The target is a BlaI/MecI/CopY family transcriptional regulator from Bacteroidota.

Target sequence: MSTEKNKSSDSLPTKGELEALKVLWKHGPSTVRFVHDLLTKDSKTVRYTSTLKMMQLMTEKGMLKRDESKMTHVYYALLEEKPTMATIANRFIQSMYNGSVSSLLVAFMDNKKSSAKEIEQVKAFLEQLDNQDESSLN

Starting minibinder sequence: EISFEEFASAFRSLQHLLLLIGLLIIKKAKNDDDDDDEKEKLKKLFSSFKEEFEYYFLVFEMFLESNQ

Modelled complex:
Amino acid sequence: MSTEKNKSSDSLPTKGELEALKVLWKHGPSTVRFVHDLLTKDSKTVRYTSTLKMMQLMTEKGMLKRDESKMTHVYYALLEEKPTMATIANRFIQSMYNGSVSSLLVAFMDNKKSSAKEIEQVKAFLEQLDNQDESSLN
Amino acid sequence: EISFEEFASAFRSLQHLLLLIGLLIIKKAKNDDDDDDEKEKLKKLFSSFKEEFEYYFLVFEMFLESNQ
């Protein structure tokens, strides 16, 4: 059974969408130009029209609201930061806890006819990384 | 609910898996008798995890900033 009904937002924001939401959560309601200027400080390849189109689509998806009362439109985040971040984190942790990522890797290694020596070398390398973890992501 | 420590632990596991897949790709590239399908599967797996890593790295940074 298929219809042309639009669905409510039932997918997580993309990386680009989340970056735009981050700007709106931190700075409050903003124009596309303001968001684009902040995004291009970190990436010089994003075009203004790409940001405009993305924010228009986000509005259609219910992630943003647009105030058209002024000549330059102002966008508001409709998704709240804490619930959105919690949903993203929960989905990631469920993926890791269900073992789907680990199971995929284990199945791949079992399917490879890798020698026990090769497997031990990889395990030893992972153990060295764990011992060095105090400096890796700060 | 999800604690910062649980998220950080899961994120570190993803980082280690990405590194492991990268090492396997390097090792397979040195072995000429391997099937090209296996090398391509490893590259696709690496790309998929790399994209997930970058996405969740952004999420991790946002959690760090919210603690300020």
């Amino acid at each position: 059974m298929s219809t042309e009904k639009n669905k409510s937002s039932d997918s997580l924001p993309t990386k680009g969408e989340l970056e735009a939401l981050k700007v709106l959560w931190k700075h409050g309601p903003s124009t596309v130009r303001f968001v684009h200027d902040l995004l291009t400080k970190d990436s010089k390849t994003v075009r203004y029209t790409s940001t405009l189109k993305m924010m228009q689509l986000m509005t259609e998806k219910g992630m943003l609201k647009r105030d058209e009362s002024k000549m330059t439109h102002v966008y508001y985040a409709l998704l709240e930061e804490k619930p959105t971040m919690a949903t993203i984190a929960n989905r990631f942790i469920q993926s890791m806890y269900n073992g789907s990522v680990s199971s995929l890797l284990v199945a791949f290694m079992d399917n490879k006819k890798s020698s026990a020596k090769e497997i031990e070398q990889v395990k030893a390398f992972l153990e060295q990384l764990d011992n060095q973890d105090e400096s890796s992501l700060n | 609910e999800i604690s910062f420590e649980e998220f950080a632990s899961a994120f570190r596991s993803l980082q280690h898996l990405l590194l492991l897949i990268g090492l396997l790709i390097i090792k397979k590239a040195k072995n000429d008798d391997d099937d090209d399908d296996e090398k391509e599967k490893l590259k696709k797996l690496f790309s998929s995890f790399k994209e997930e890593f970058e996405y969740y790295f952004l999420v991790f940074e946002m959690f760090l900033e919210s603690n300020q």

All structures, and the effect of each sequence change, were computed rather than measured.

## Step 1: L14Q and Q15E

In the binder's first helix, Leu14 rested against target Phe92, while Gln15 had no stable partner. Replacing both was predicted to make binding worse, so the starting design remained the current lead. The variant had no reliable pose. A polar glutamine may suit the aromatic Phe92 poorly, but the two edits were not separated.

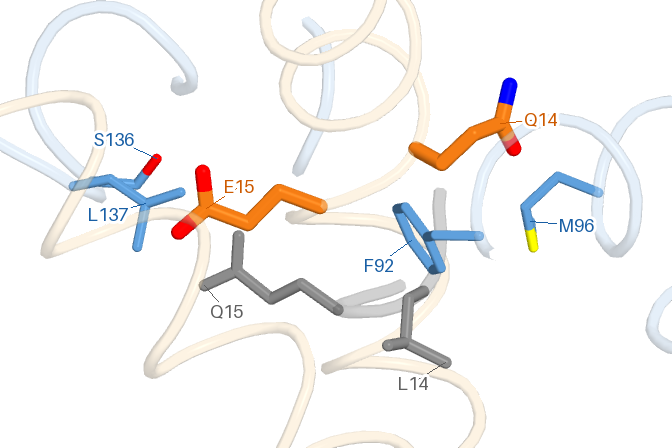
L14Q and Q15E near target Phe92 and Met96, with the variant laid onto the earlier pose (old side chains gray, new ones orange, target residues blue). Dashes in these pictures mark polar contacts in a single prediction; the text follows the consensus of the predictions, so the two can differ.

## Step 2: L14Q, L19I and L24F

Binder Leu14 was changed along with Leu19, which made no consistent contact, and Leu24, which grazed target Val122. The calculation disfavored the set, and it was dropped. Again the binder could not be placed with confidence. The edit shared with step 1, L14Q, was the natural suspect.

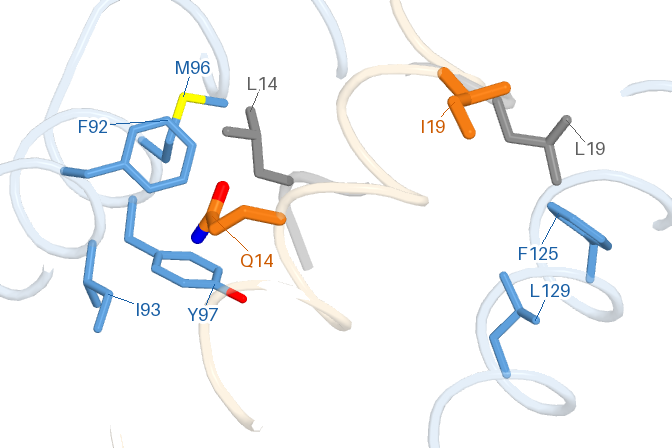
L14Q and L19I, shown with target Phe92, Met96 and Phe125.

## Step 3: L20Y

Leu20, in the binder's first helix, only brushed target Val122. With tyrosine there, the design was predicted to bind better and became the current lead. The ring packed against Val122, probably because it could span a gap that leucine left open.

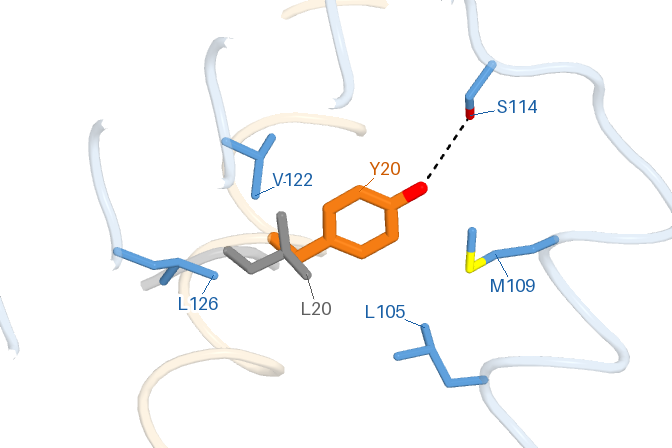
L20Y beside target Leu105, Val122 and Leu126.

## Step 4: L17I and S66M

Binder Leu17 lay against target Val101 and Leu105, and Ser66, late in the second helix, hardly reached target Glu81. Together the edits improved predicted binding, and both were kept.

Ile17 now met target Leu126, Met66 stretched across target Glu81, Lys82 and Met85, and binder Leu45 gained contact with target Phe108. Methionine's long, flexible chain plausibly covered surface that serine could not, though the repacking at position 17 may also have contributed.

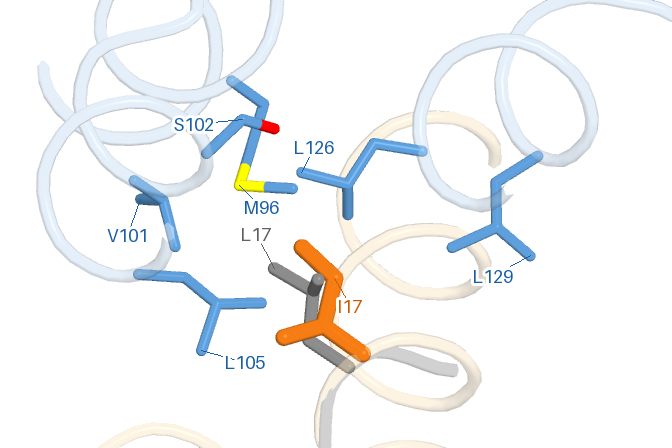
L17I among target Val101, Leu105 and Leu126, with the old binder laid onto the new pose.

## Step 5: Y20F

In the current lead, binder Tyr20 sat on target Val122 and Phe125. Removing its hydroxyl left predicted binding essentially unchanged, so tyrosine stayed. Phe20 kept both partners and added target Leu105, while binder Ser9 formed a hydrogen bond to target Tyr97. The ring, rather than the hydroxyl, appeared to be what counted.

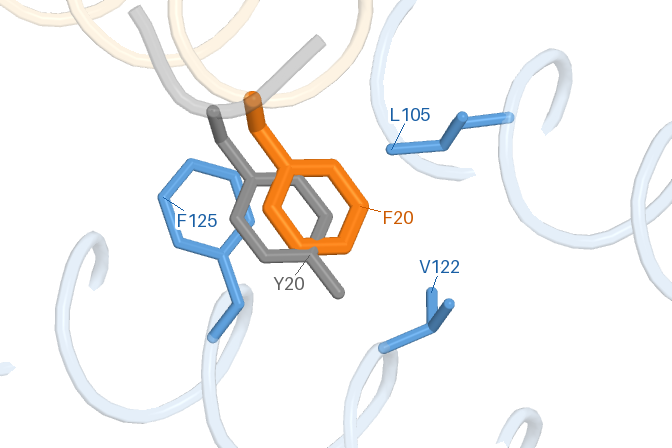
Y20F with target Leu105, Val122 and Phe125.

## Step 6: I2V, S9R and F11L

Ile2, in the binder's opening loop, touched target Ala86, Ala89 and Ile93. In the first helix, Ser9 skimmed target Tyr97 and Phe11 skimmed target Phe92. The three edits were favored by the calculation and carried forward.

Val2 kept the alanines, and target Ile93 lost binder Val2 and Ala10 as neighbors but gained Phe7. Arg9 formed a salt bridge and a hydrogen bond with target Asp133, the latter to its backbone, and Leu11 settled against Phe92. Either the charge pair or the closer packing could explain the gain.

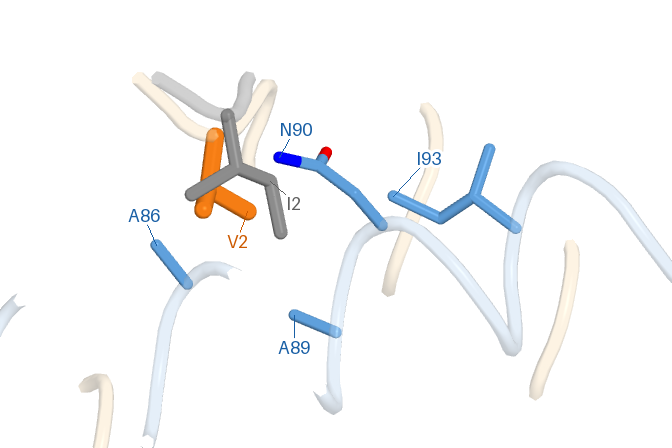
I2V near target Ala86, Ala89 and Ile93.

## Step 7: L11F, K28E and E54Y

Binder Leu11 packed against target Phe92, Lys28 formed a salt bridge with target Glu118, and Glu54 lightly touched target Lys15. Changing all three was expected to hurt, and the current lead stood.

Phe11 made only glancing contact with Phe92, as did Tyr54 with Lys15. Glu28 paired with target Lys112 but sat near the like charge of Glu118. Binder Ala10 regained target Ile93, while Tyr56 lost target Ile88. Repulsion and looser packing were both possible causes.

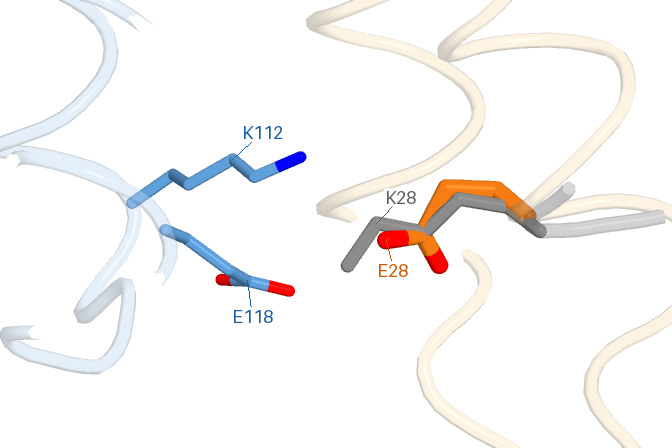
K28E with target Lys112 and Glu118.

## Step 8: E38D

Glu38, in the binder's second helix, leaned on target Lys112. Shortening it to aspartate made little difference to predicted binding, and the edit was set aside. Asp38 scarcely reached Lys112, and binder Lys28 lost its salt bridge to target Glu118, suggesting that neither contact mattered much.

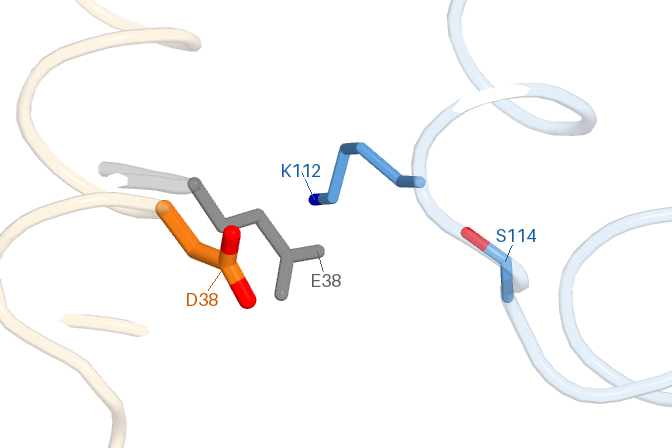
E38D near target Lys112 and Ser114.

## Step 9: L14F

This edit enlarged binder Leu14, the neighbor of target Phe92. The variant was predicted to bind worse and was discarded. Phe14 reached target Met96 and Val101 as well as Phe92, but binder Leu42 came away from target Phe108. The bulkier ring may have disturbed the fit elsewhere, a reminder that more local contact need not help.

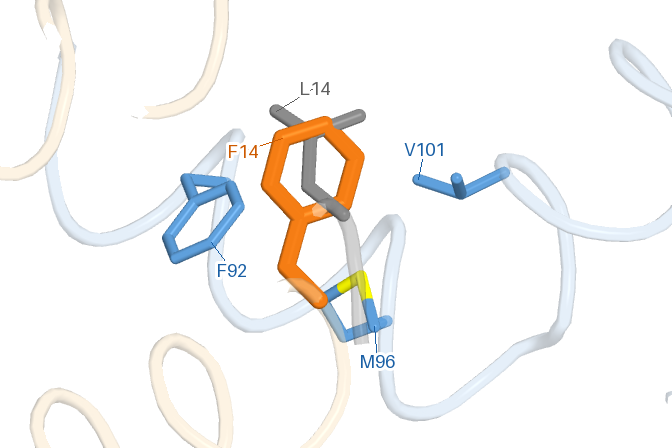
L14F with target Phe92, Met96 and Val101.

## Step 10: L11F and E65D

Binder Leu11 lay on target Phe92, and Glu65 formed a salt bridge with target Lys22. Predicted binding was reduced, so neither edit was kept.

Phe11 again hardly met Phe92, and the shorter Asp65 lost the bridge. Binder Arg9 and Tyr56 also lost packing against target Asp133 and Ile88, respectively. Together with steps 6 and 7, this pointed toward leucine at position 11, although that edit was never tested alone.

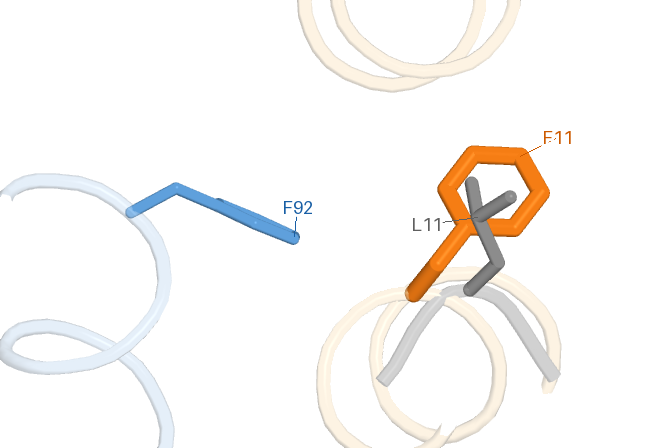
L11F beside target Phe92.

## Step 11: Y55M

Tyr55, in the binder's second helix, hydrogen-bonded to the backbone of target Pro13 and nestled against Pro13, Thr14, Lys15 and Ile88. Methionine was strongly disfavored by the calculation, and tyrosine was retained.

Met55 held only Thr14 and Lys15. Binder Glu54 moved against Lys15, but Met62 lost target Leu18 and Glu65 lost its bridge to target Lys22. Tyrosine probably anchored this stretch by combining a broad ring with a hydrogen-bonding tip.

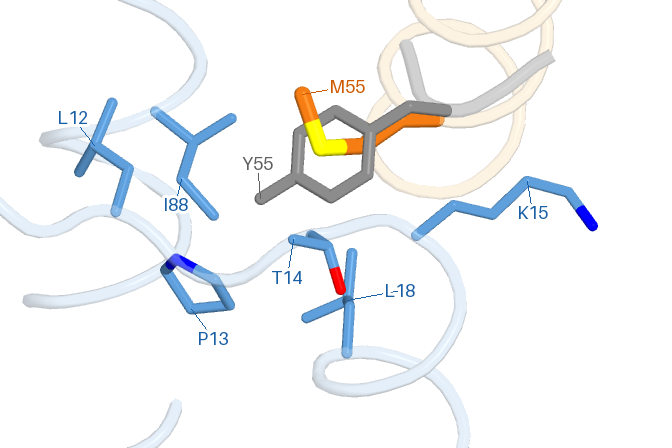
Y55M among target Pro13, Thr14, Lys15 and Ile88.

## Step 12: L14A, L24A, Y56H and M62K

Binder Leu14 touched target Phe92, Leu24 had no regular partner, and Tyr56 covered target Ile88 and Phe92. Met62 sat among target Leu18, Lys22, Trp25 and Met85. The variant was predicted to bind far worse and was abandoned.

No trustworthy pose emerged. The set removed hydrophobic surface and put a positive charge where methionine had neighbored Lys22, both plausible penalties, but no single edit could be blamed.

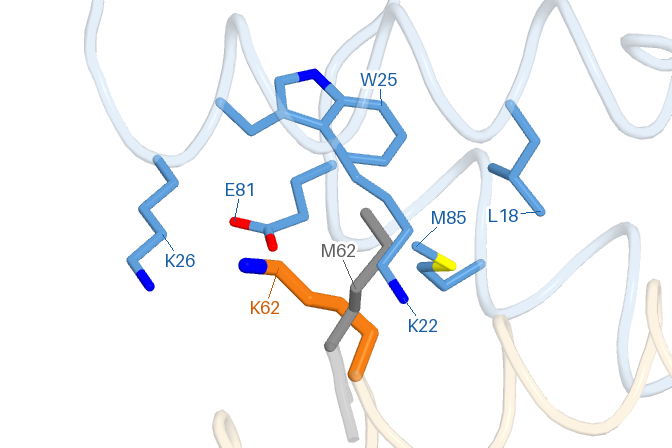
M62K with target Leu18, Lys22, Trp25 and Met85.

## Step 13: K27S and Y55S

Binder Lys27 just reached target Gln121, while Tyr55 occupied its site between target Pro13 and Ile88. Serine at both positions greatly reduced predicted binding, leaving the current lead in place. Ser27 had no lasting contact, and Ser55 touched only target Lys15. Given step 11, losing tyrosine was the likelier cause; a hydroxyl on so short a side chain seemed no substitute.

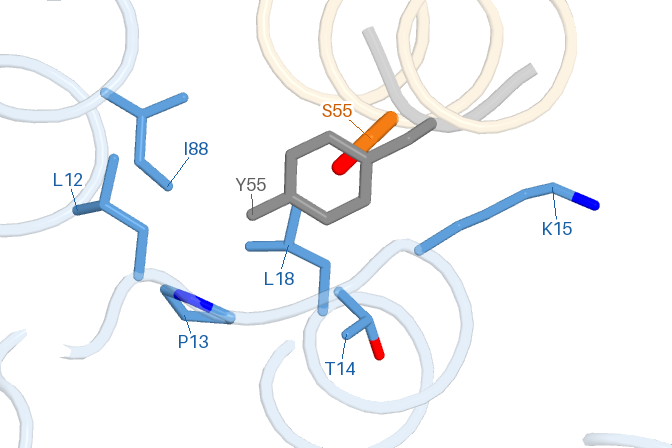
Y55S near target Pro13, Lys15 and Ile88.

## Step 14: E6L, E38D, K41D and F63L

Binder Glu6 lay on target Ile93 and Tyr97, and Glu38 on target Lys112. Lys41 touched target Phe108 and the similarly charged Lys112, while Phe63 grazed target Met85. The combination was expected to help and became the current lead.

Leu6 added target Leu137 to its hydrophobic neighbors, Asp41 formed a salt bridge with Lys112, and Leu63 packed against Met85. Asp38 hardly touched Lys112, binder Lys28 lost its bridge to target Glu118, and Tyr56 left target Ile88. Since E38D alone had been neutral, the gain probably came from the other edits, through better nonpolar packing or repulsion turned into attraction.

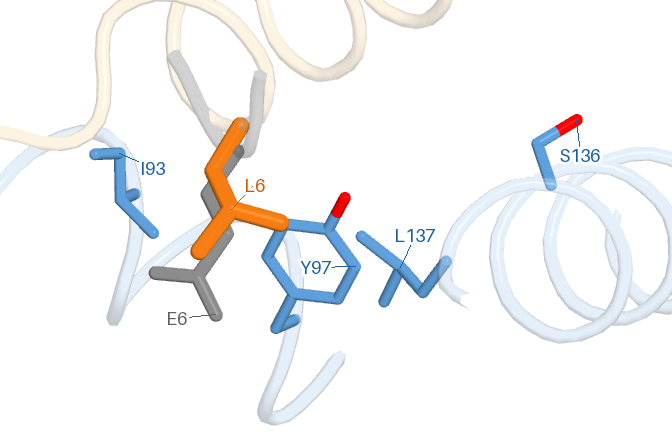
E6L with target Ile93, Tyr97 and Leu137.

## Step 15: E1S and D34V

Both binder residues lay in loops: Glu1 brushed target Ala86 and Asn90, and Asp34 had no steady partner. Predicted binding stayed about the same, and the edits were not adopted. Ser1 hydrogen-bonded to Asn90 through its backbone, while Val34 remained unengaged. Binder Ser13 met target Leu129 and Lys28 regained its bridge to target Glu118, yet these additions brought no evident benefit.

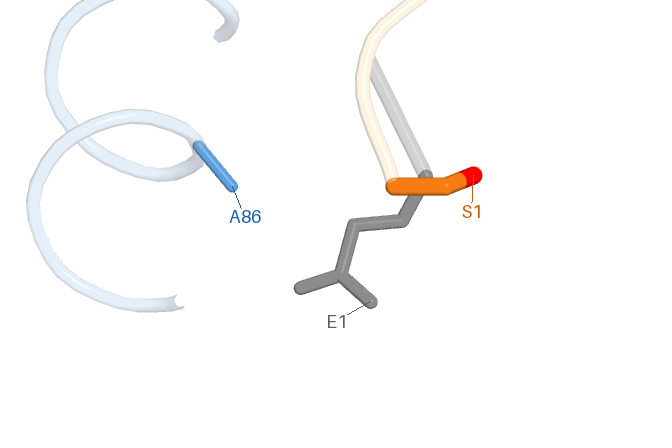
E1S near target Ala86.

## Step 16: R9F and S13V

Binder Arg9 now rested on target Ser136 and Leu137, and Ser13 hydrogen-bonded to target Asp133. The calculation disfavored making both hydrophobic, so the current lead was kept.

The pose shifted, bringing Phe9 to target Leu105 and Phe108, and Val13 to target Met96. Binder His16, Tyr20 and Ile21 lost target Leu129, Phe125 and Leu105, respectively. The polar pair may have helped hold the first helix in register.

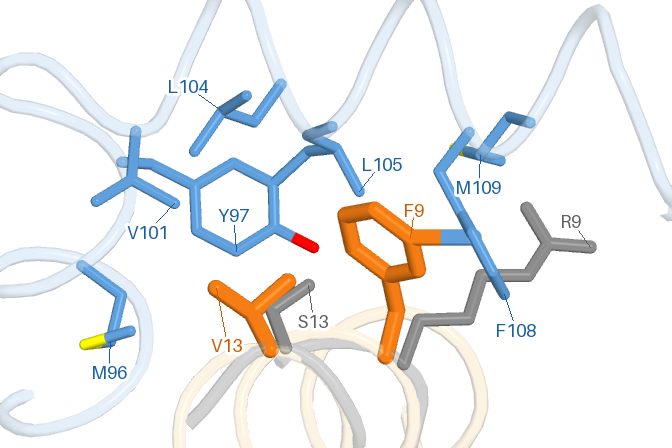
R9F and S13V with target Met96, Leu105 and Phe108, the old binder laid onto the new pose.

## What the target wants

The best design came from step 14 and was predicted to bind far better than the start, with a confident interface. It carried I2V, E6L, S9R, F11L, L17I, L20Y, E38D, K41D, F63L and S66M.

Final sequence: EVSFELFARALRSLQHILLYIGLLIIKKAKNDDDDDDDKEDLKKLFSSFKEEFEYYFLVFEMLLEMNQ

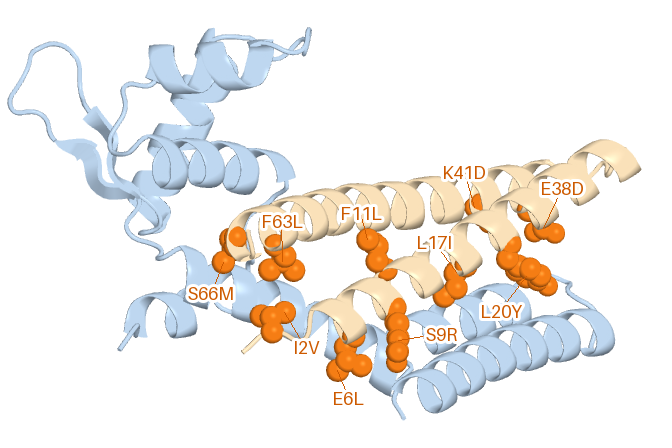
The final complex, with the target pale blue, the binder pale orange and side chains that differ from the start as orange spheres.

The predictions favored a largely hydrophobic face across both binder helices. The clearest preferences were tyrosine at 55, reaching the backbone of target Pro13; an aromatic ring at 20, against target Val122 and Phe125; and leucine at 14, on target Phe92. Grouped edits more tentatively supported leucine at 6, 11 and 63, isoleucine at 17, and methionine at 62 and 66 around target Met85.

Among polar residues, the favored design placed binder Asp41 by target Lys112, Glu65 by target Lys22, and Arg9 and Ser13 along the target's last helix. Changes at binder positions 1, 34 and 38 mattered little. The calculations argued against replacing Tyr55 or enlarging Leu14 and, less directly, against making the hydrophobic face polar or making positions 9 and 13 both hydrophobic.